Reshaping a nanobody against a cyanobacterial ParA protein

The surface this nanobody covers is a patch of hydrophobic strand residues flanked by helices, with polar and charged side chains around its rim. It belongs to a ParA family protein from Cyanophyceae, and the sequence used may be just one domain.

Target: MIIAITALKGGVGKTTTAVHLAAYLQQKDQTLLIDADRNRSALIWAREEKLPFYVASQAGSTALIRKYPHIVVDTRAMPELDEFRDLAEGSDLLIIPTTPNHLDLDATLKAADQLAPSRLTTKFC

Starting nanobody: QVQLVESGGGLVQPGRSLRLSCAASGYNIAKFLMAWYRQAPGKQRELVASILFGPNTYYADSVKGRFTISRDNGKNTVYLQMNSLKPEDTAVYYCNVNGNEYWGQGTQVTVSS

The two are predicted to dock like this:
């Protein structure tokens, strides 16, 4: 299962949402958070605090992705239209937080749970 | 059955260009991290470039500014445009999906006078 997180503007809690979602998913199965944002906010967070899941850069994740049943990708903010298409095609769930205090994690986690049982053939590909 | 077929390698002089292709069959590459690796004789296979969904690309320092990874989801194909080739780029080049264990035979690139 691959979940992508983006934002339409800065300062809306994109990286916070990614970290909290990965912590939730780690309680269910092994979870990798990929920091694909140029400001490296998730990697900095992982260096400064103990997180219950693994955090990698895009380069560090290349060999790891198939080993994790749950992948959360913290993408850059403000994607162009073709980038939105790629995010939608490449993920099982695309999350777009809209406010700094909007972390309705219960609704987000319910959506992730409905998608959590990924087919093993999808992960092998 | 998952298959990745690399092509486009060859023998070229330093400073020239090549474009490698990786055609995938058996699944849709749009959902995955695609990568190019290379392996020179007697060396470990190394990551050269990768592309994640959206414009998220990575390049090894040795190839930055010379190589470009791209993807055509309609053709289920990943490309590596290699410009300003150097003798140290000589290797077998492999494409890979999500760090999968499946490796093809690769395509040989030889850069020599």
């Amino acid at each position: 299962m691959i979940i992508a997180i983006t934002a339409l503007k800065g300062g809306v809690g994109k990286t916070t949402t990614a970290v909290h979602l990965a912590a939730y998913l780690q309680q269910k199965d092994q979870t990798l958070l990929i920091d694909a944002d140029r400001n490296r906010s998730a990697l900095i967070w992982a260096r400064e605090e103990k997180l219950p899941f693994y955090v990698a850069s895009q380069a560090g994740s290349t060999a790891l992705i198939r080993k994790y049943p749950h992948i959360v990708v913290d993408t850059r903010a403000m994607p162009e239209l073709d980038e939105f298409r790629d995010l939608a095609e490449g993920s099982d769930l695309l999350i777009i937080p809209t406010t700094p205090n909007h972390l309705d994690l219960d609704a987000t986690l319910k959506a992730a749970d409905q998608l959590a049982p990924s087919r093993l053939t999808t992960k092998f590909c | 059955q998952v298959q990745l077929v690399e092509s486009g390698g060859g023998l070229v002089q330093p400073g020239r260009s090549l474009r490698l292709s990786c055609a995938a069959s058996g699944y849709n590459i749009a959902k995955f991290l695609m990568a190019w690796y290379r392996q020179a004789p007697g060396k470990q296979r190394e990551l050269v470039a990768s592309i994640l969904f959206g414009p998220n690309t990575y390049y090894a320092d040795s190839v930055k500014g010379r190589f470009t990874i791209s993807r055509d989801n309609g053709k289920n194909t990943v490309y590596l445009q290699m410009n300003s080739l150097k003798p140290e780029d000589t290797a077998v080049y492999y494409c890979n999906v999500n760090g999968n264990e499946y490796w093809g035979q690769g395509t040989q690139v030889t850069v020599s006078s």

All structures and binding effects here come from computation, not measurement. Each candidate makes one substitution in the reference, the best design so far, and is compared with it. Substituted residues are the binder's, and the partners they touch are the target's. Numbering runs sequentially along each chain, without an antibody scheme, and CDR1 to CDR3 are the nanobody's binding loops.

Lys31 in CDR1 rests against the target's Gly90. Does Lys31 to Phe make a weaker or stronger partner? Result: Weaker, the prediction suggests. No reliable binding pose emerges. A flexible, charged side chain may suit this spot near the target's acidic Glu89 better than a rigid ring.

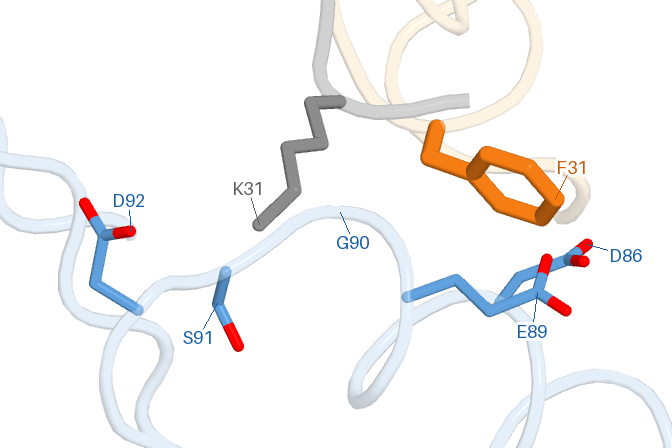
Lys31 to Phe, overlaid on the earlier design's pose near Glu89, Gly90 and Asp92, with the old side chain gray, the new one orange and target residues blue. Each close-up shows one of several predicted models, with close polar atoms joined by dashes; a bond that most other predictions lack is treated as absent in the text.

Glu101 in CDR3 packs against the target's Arg66 and forms a salt bridge with it. Does Glu101 to Gln favour or disfavour binding? Result: It strongly favours predicted binding, and this candidate becomes the reference. Gln101 keeps the packing but gives up the salt bridge. Elsewhere, the binder's Phe32 gains contact with Ile65 and Gly90, while its Asn98 and Gly99 lose interactions with Ile65 and Thr62. The interface may settle more comfortably, though the contacts alone do not explain so large a gain.

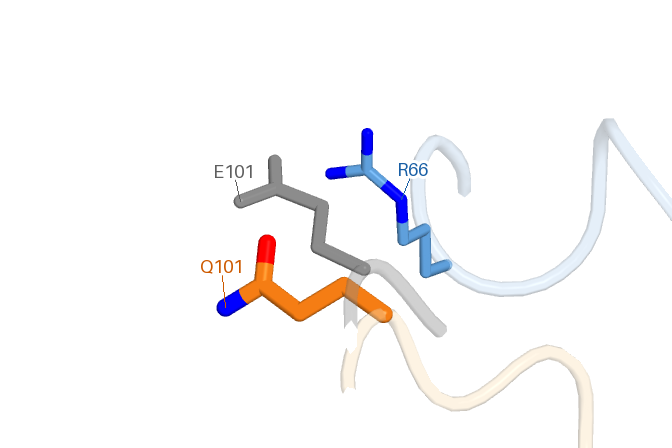
Glu101 to Gln beside the target's Arg66.

Asn56 in CDR2 hydrogen bonds to the backbone of the target's Ala36 and makes a backbone hydrogen bond to Gln58. How does Asn56 to His compare with the reference? Result: It probably matches it, and Asn stays. His56 preserves both bonds and adds packing on Ala36, Thr75 and Arg76. Retaining the bonds seems to count for more than covering extra surface.

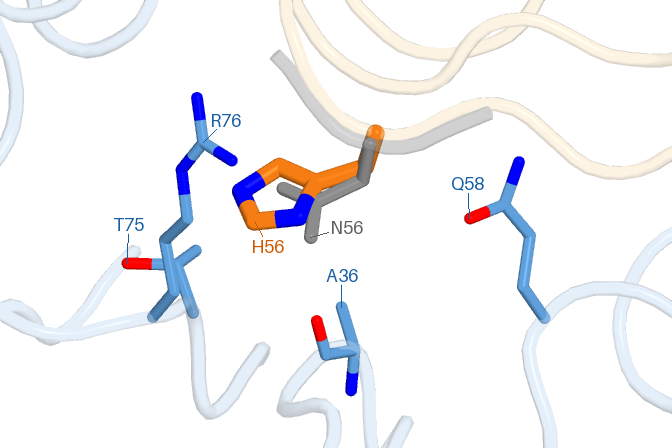
Asn56 to His among the target's Ala36, Gln58, Thr75 and Arg76.

Phe32 in CDR1 lies against the target's Ile2, Ile65 and Gly90. Is the Phe32 to Pro variant a weaker or stronger partner? Result: Weaker, as modelled. Pro32 still touches Ile2 and Gly90 but loses Ile65, and contacts gained elsewhere do not compensate. Proline's small ring probably covers too little of this hydrophobic patch.

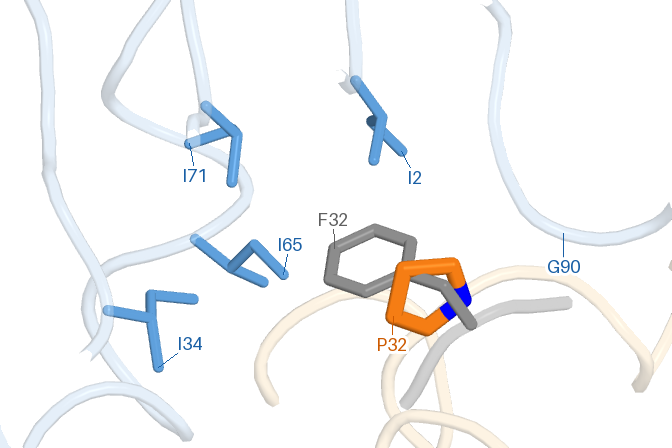
Phe32 to Pro near the target's Ile2, Ile65 and Gly90.

Tyr58 in CDR2 packs on the target's Gln58 and Ala59. Does Tyr58 to Arg help or hinder binding? Result: It is predicted to hinder it. Arg58 hydrogen bonds to the Ala36 backbone, but the binder's Asn56 loses its own bond there, and the Ala59 contact disappears. The new positive charge also sits close to the target's Arg38, so repulsion may contribute.

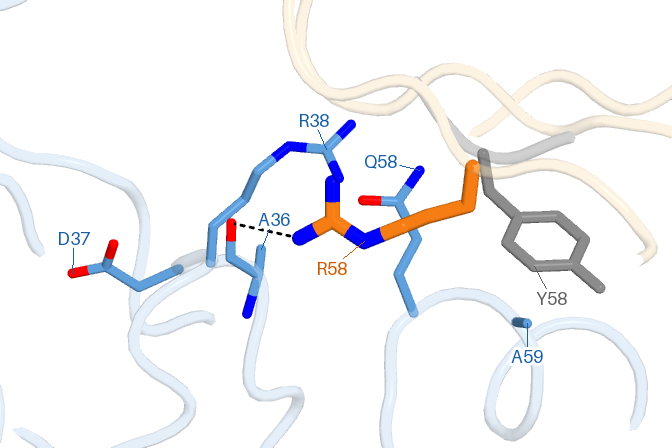
Tyr58 to Arg with the target's Ala36, Arg38, Gln58 and Ala59.

Leu52 in CDR2 nestles against the target's Gln58 and Val73. How does Leu52 to Gln fare against the reference? Result: It probably underperforms by a wide margin. The model cannot place this binder with confidence. Glutamine is about leucine's size, so the likely trouble is a polar amide in largely nonpolar surroundings.

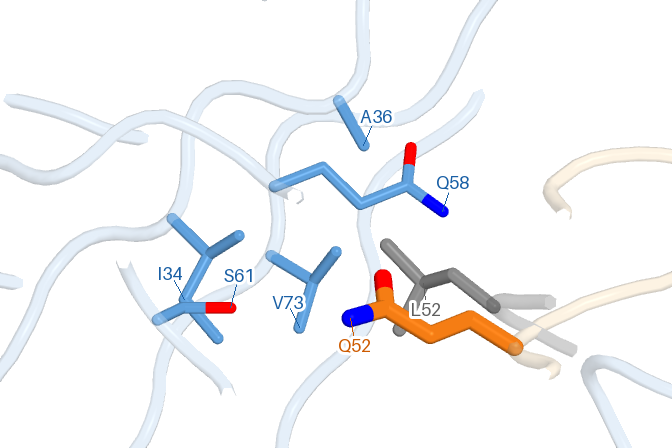
Leu52 to Gln near the target's Ile34, Gln58 and Val73.

Binder Asn56 has its two hydrogen bonds, to Ala36 and Gln58. Does Asn56 to Leu give a weaker or stronger partner? Result: Weaker, according to the model. Leu56 keeps the backbone bond to Gln58 but merely packs on Ala36, and the binder's Phe32 loses its hold on Ile2, Ile65 and Gly90. Asn and His can both donate a side-chain hydrogen bond and Leu cannot, which plausibly explains the difference.

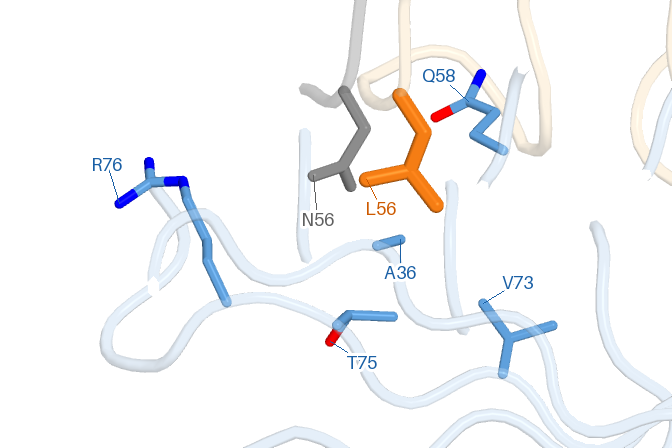
Asn56 to Leu beside the target's Ala36 and Gln58.

Gly99 in CDR3 only grazes the target's Thr62 and Arg66. Does Gly99 to Ala favour or disfavour binding? Result: It heavily disfavours computed binding. Ala99 packs on Arg66, while the binder's Phe32 loses Gly90 and its Ser50 loses a backbone hydrogen bond to Gln58. Space may be tight, or the loop may need a backbone shape that only glycine adopts easily.

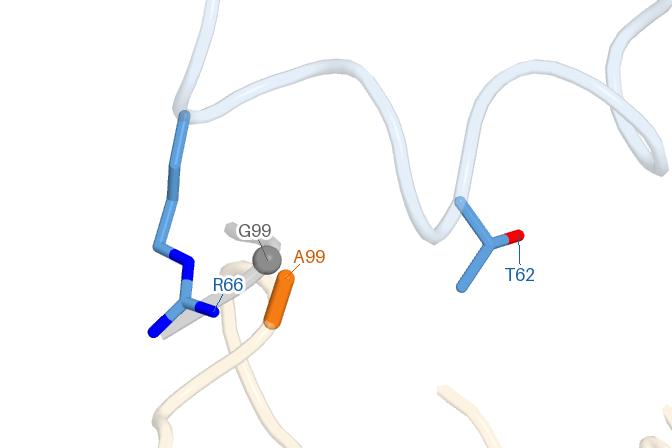
Gly99 to Ala next to the target's Thr62 and Arg66.

Binder Leu52 sits against Gln58 and Val73. How does Leu52 to Ala measure up? Result: It probably falls far short of the reference, and no dependable pose is found. Alanine is nonpolar, but its lone methyl group likely leaves leucine's space unfilled.

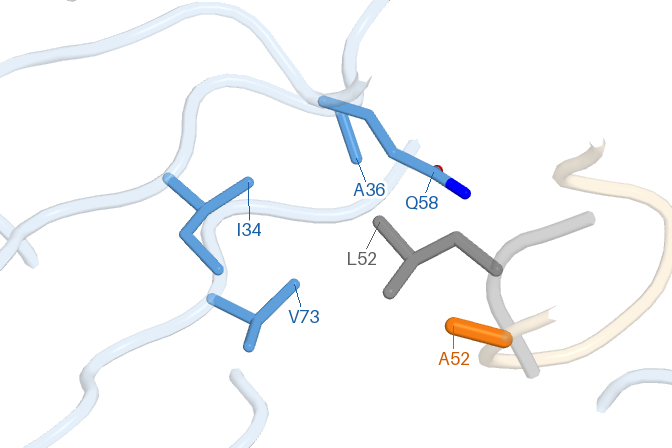
Leu52 to Ala near the target's Ile34, Gln58 and Val73.

Leu33 in CDR1 leans on the target's helical Thr62 and Ile65. Is the Leu33 to Lys variant a weaker or stronger partner? Result: Much weaker, the model indicates. Its placement on the target becomes uncertain. Burying a charge against this helix without an acidic partner would be costly.

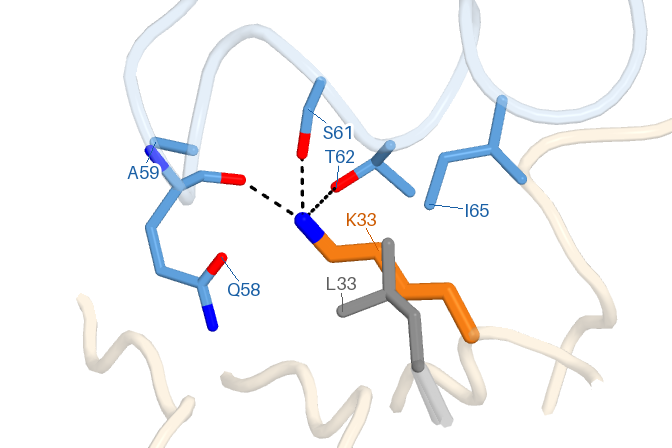
Leu33 to Lys by the target's Ser61, Thr62 and Ile65.

Binder Gly99 brushes past Thr62 and Arg66. Does Gly99 to Tyr help or hinder binding? Result: It is expected to hinder it severely. No convincing complex is modelled. As with alanine, crowding or a strained loop is the likely cause.

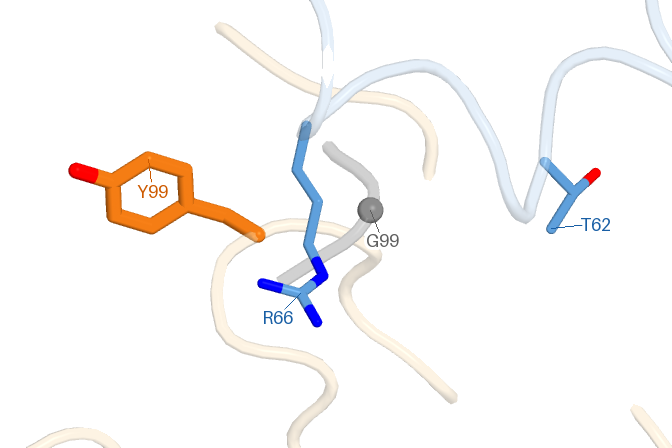
Gly99 to Tyr next to the target's Thr62 and Arg66.

Binder Leu52 contacts Gln58 and Val73. How does Leu52 to Ile compare with the reference? Result: It probably matches it, so Leu is retained. Ile52 keeps Gln58 but drops Val73, and the binder's Asn56 loses its bond to Ala36. Hydrophobic bulk, which Gln and Ala lack, seems to matter more than exact shape. The tie also shows that the Ala36 bond is not always indispensable.

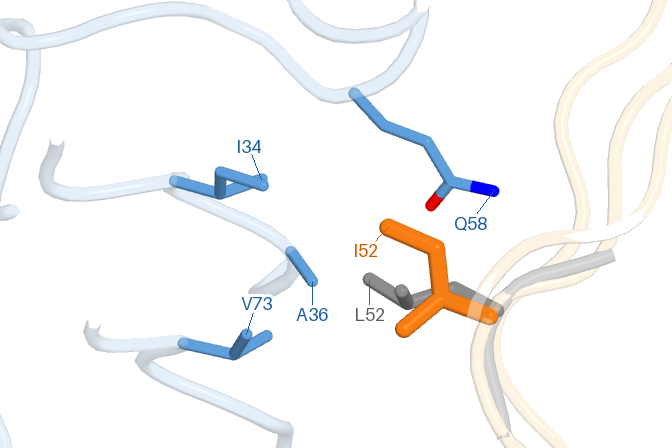
Leu52 to Ile among the target's Ala36, Gln58 and Val73.

Binder Leu33 packs on Thr62 and Ile65. Does Leu33 to Tyr make a weaker or stronger partner? Result: Far weaker, by prediction. Tyr33 keeps both contacts and even hydrogen bonds to Thr62, while the neighbouring Phe32 trades Gly90 for Val73. These contacts do not account for the drop. Together with the lysine result, it suggests a site suited to a compact, nonpolar side chain.

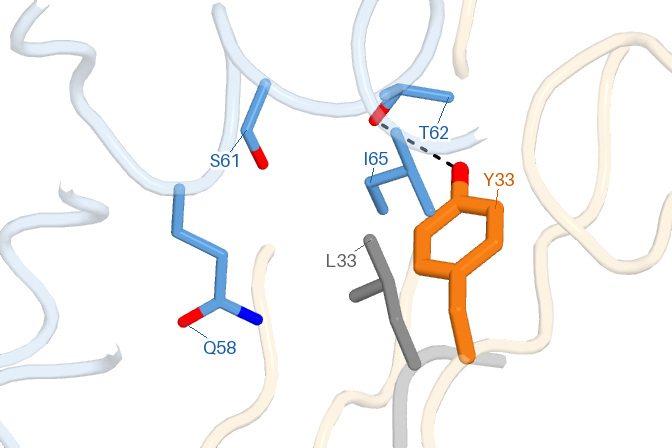
Leu33 to Tyr by the target's Thr62 and Ile65.

Phe53 in CDR2 is surrounded by the target's Ala4, Val73, Thr75, Asp86, Leu87 and Gly90. Does Phe53 to Trp favour or disfavour binding? Result: It sharply disfavours predicted binding. The model settles on no trustworthy pose. Phenylalanine appears to fill a pocket between strands and helix that is too snug for tryptophan's double ring.

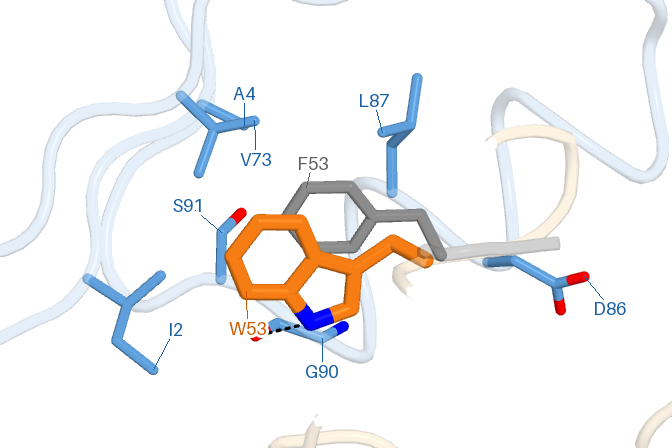
Phe53 to Trp amid the target's Ala4, Val73, Leu87 and Gly90.

Pro55 in CDR2 touches the target's Glu83. How does Pro55 to Ile stand against the reference? Result: It probably performs about the same and is not adopted. Ile55 adds contact with Leu87, while the binder's Ser50 loses its backbone bond to Gln58. Proline seems dispensable, but extra aliphatic bulk brings no net benefit.

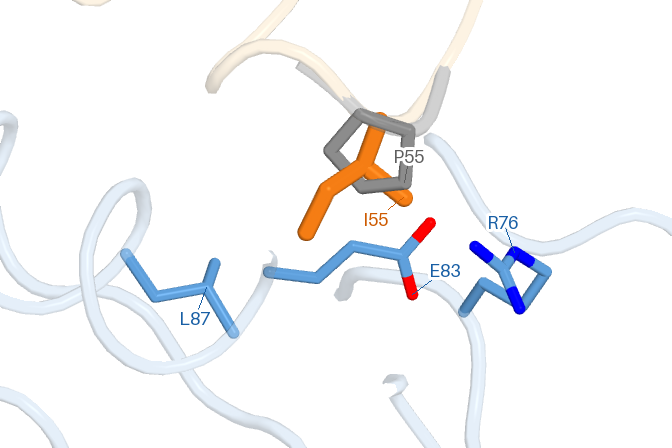
Pro55 to Ile near the target's Glu83 and Leu87.

Binder Leu52 presses against Gln58 and Val73. Is the Leu52 to Gly variant a weaker or stronger partner? Result: Much weaker, as computed. It has no well-defined pose. Removing the side chain presumably leaves a cavity, consistent with this position needing the bulk of Leu or Ile.

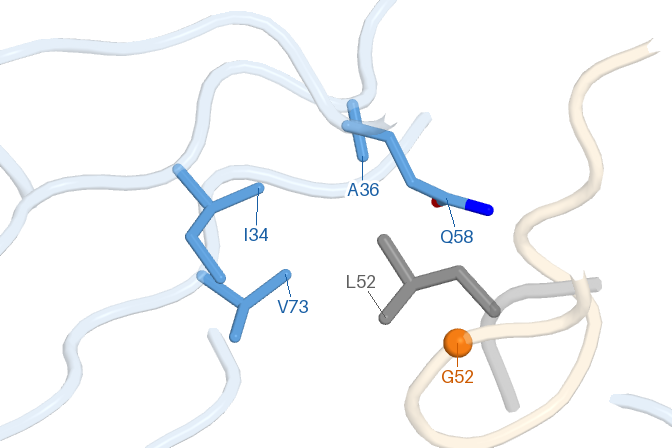
Leu52 to Gly near the target's Ile34, Gln58 and Val73.

Binder Pro55 has Glu83 as its only partner. Does Pro55 to His help or hinder binding? Result: It is predicted to help, and this candidate becomes the reference. His55 packs along Asp82, Glu83 and Asp86 and hydrogen bonds to Asp86. Elsewhere, the binder's Lys31 gains a salt bridge with Glu89, Phe32 exchanges Gly90 for Val73, and Ser50 loses its backbone bond to Gln58. A polar ring plausibly suits this acidic helix better than Pro or Ile does.

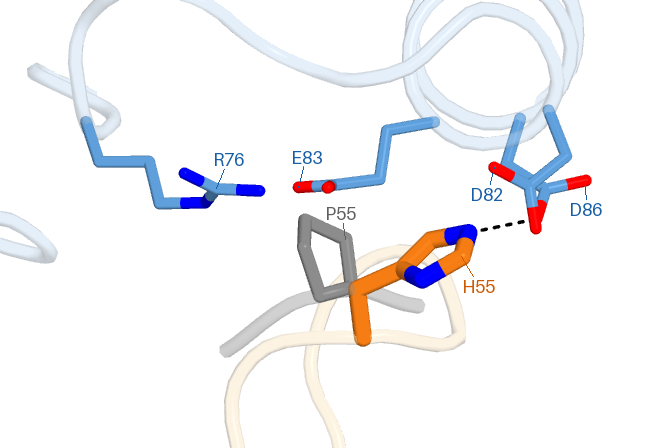
Pro55 to His along the target's Asp82, Glu83 and Asp86.

Binder His55 now lies along Asp82, Glu83 and Asp86, hydrogen bonded to Asp86. How does His55 to Tyr compare? Result: It probably matches the reference, which keeps His. Tyr55 packs on Arg76, Glu83 and Leu87 without the Asp86 bond. That bond therefore looks optional, and the shared advantage may be a broad aromatic ring with a polar edge.

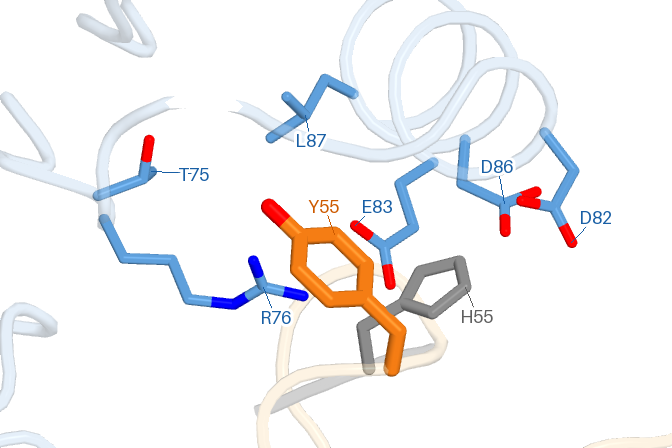
His55 to Tyr with the target's Arg76, Glu83, Asp86 and Leu87.

In this reference, binder Phe32 touches Ile2, Ile65, Ile71 and Val73. Does Phe32 to Gln give a weaker or stronger partner? Result: Weaker, the prediction says. Gln32 makes no lasting contact with the target. The binder's Lys31 switches its salt bridge from Glu89 to Asp92, and its Tyr37 loses a hydrogen bond to Thr62. Like proline, glutamine probably cannot replace a large hydrophobic ring here.

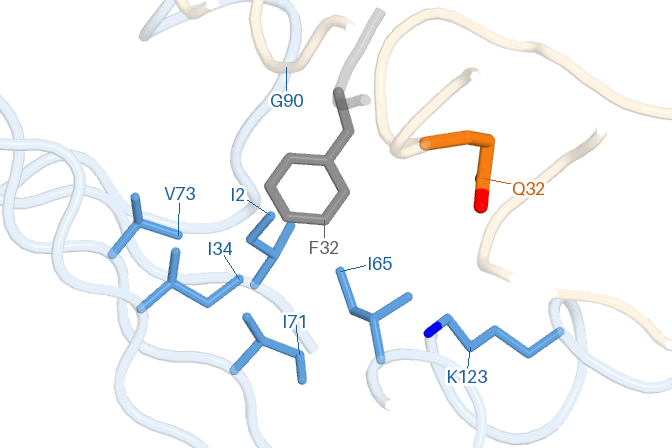
Phe32 to Gln near the target's Ile2, Ile65, Ile71 and Val73.

The best design overall carries Glu101 to Gln and Pro55 to His. Its interface is modelled with confidence, and its predicted binding is far better than that of the starting nanobody.

Final nanobody: QVQLVESGGGLVQPGRSLRLSCAASGYNIAKFLMAWYRQAPGKQRELVASILFGHNTYYADSVKGRFTISRDNGKNTVYLQMNSLKPEDTAVYYCNVNGNQYWGQGTQVTVSS

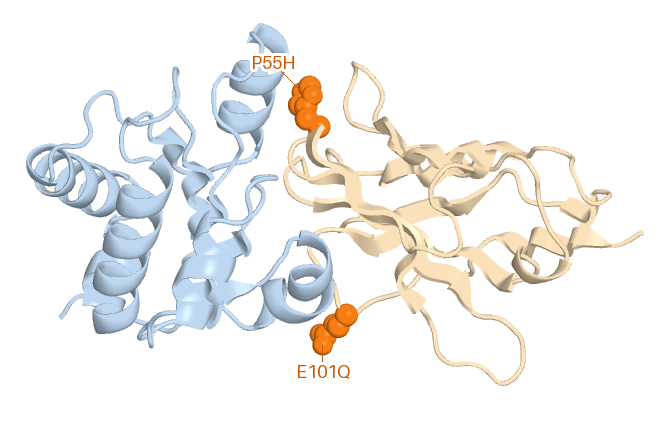
The whole final complex, with the target pale blue, the binder pale orange and the side chains that differ from the start as orange spheres.

The predictions favour a closely fitted hydrophobic core on the binder: Phe53 in the pocket around Ala4, Val73 and Leu87, Phe32 over the isoleucine-rich patch, Leu33 against Thr62 and Ile65, and Leu or Ile at 52 beside Gln58. They disfavour small or polar replacements at 32 and 52, Lys or Tyr at 33, and a larger ring at 53.

Around the rim, the predictions favour Lys over Phe at binder position 31, a polar aromatic such as His or Tyr at 55 by the acidic helix, and a hydrogen bond donor such as Asn or His at 56. Tyr is preferred to Arg at 58, where a positive charge approaches the target's Arg38. Facing the target's Arg66, position 99 is best left as glycine, and neutral Gln at 101 is favoured over Glu, even though it gives up a salt bridge.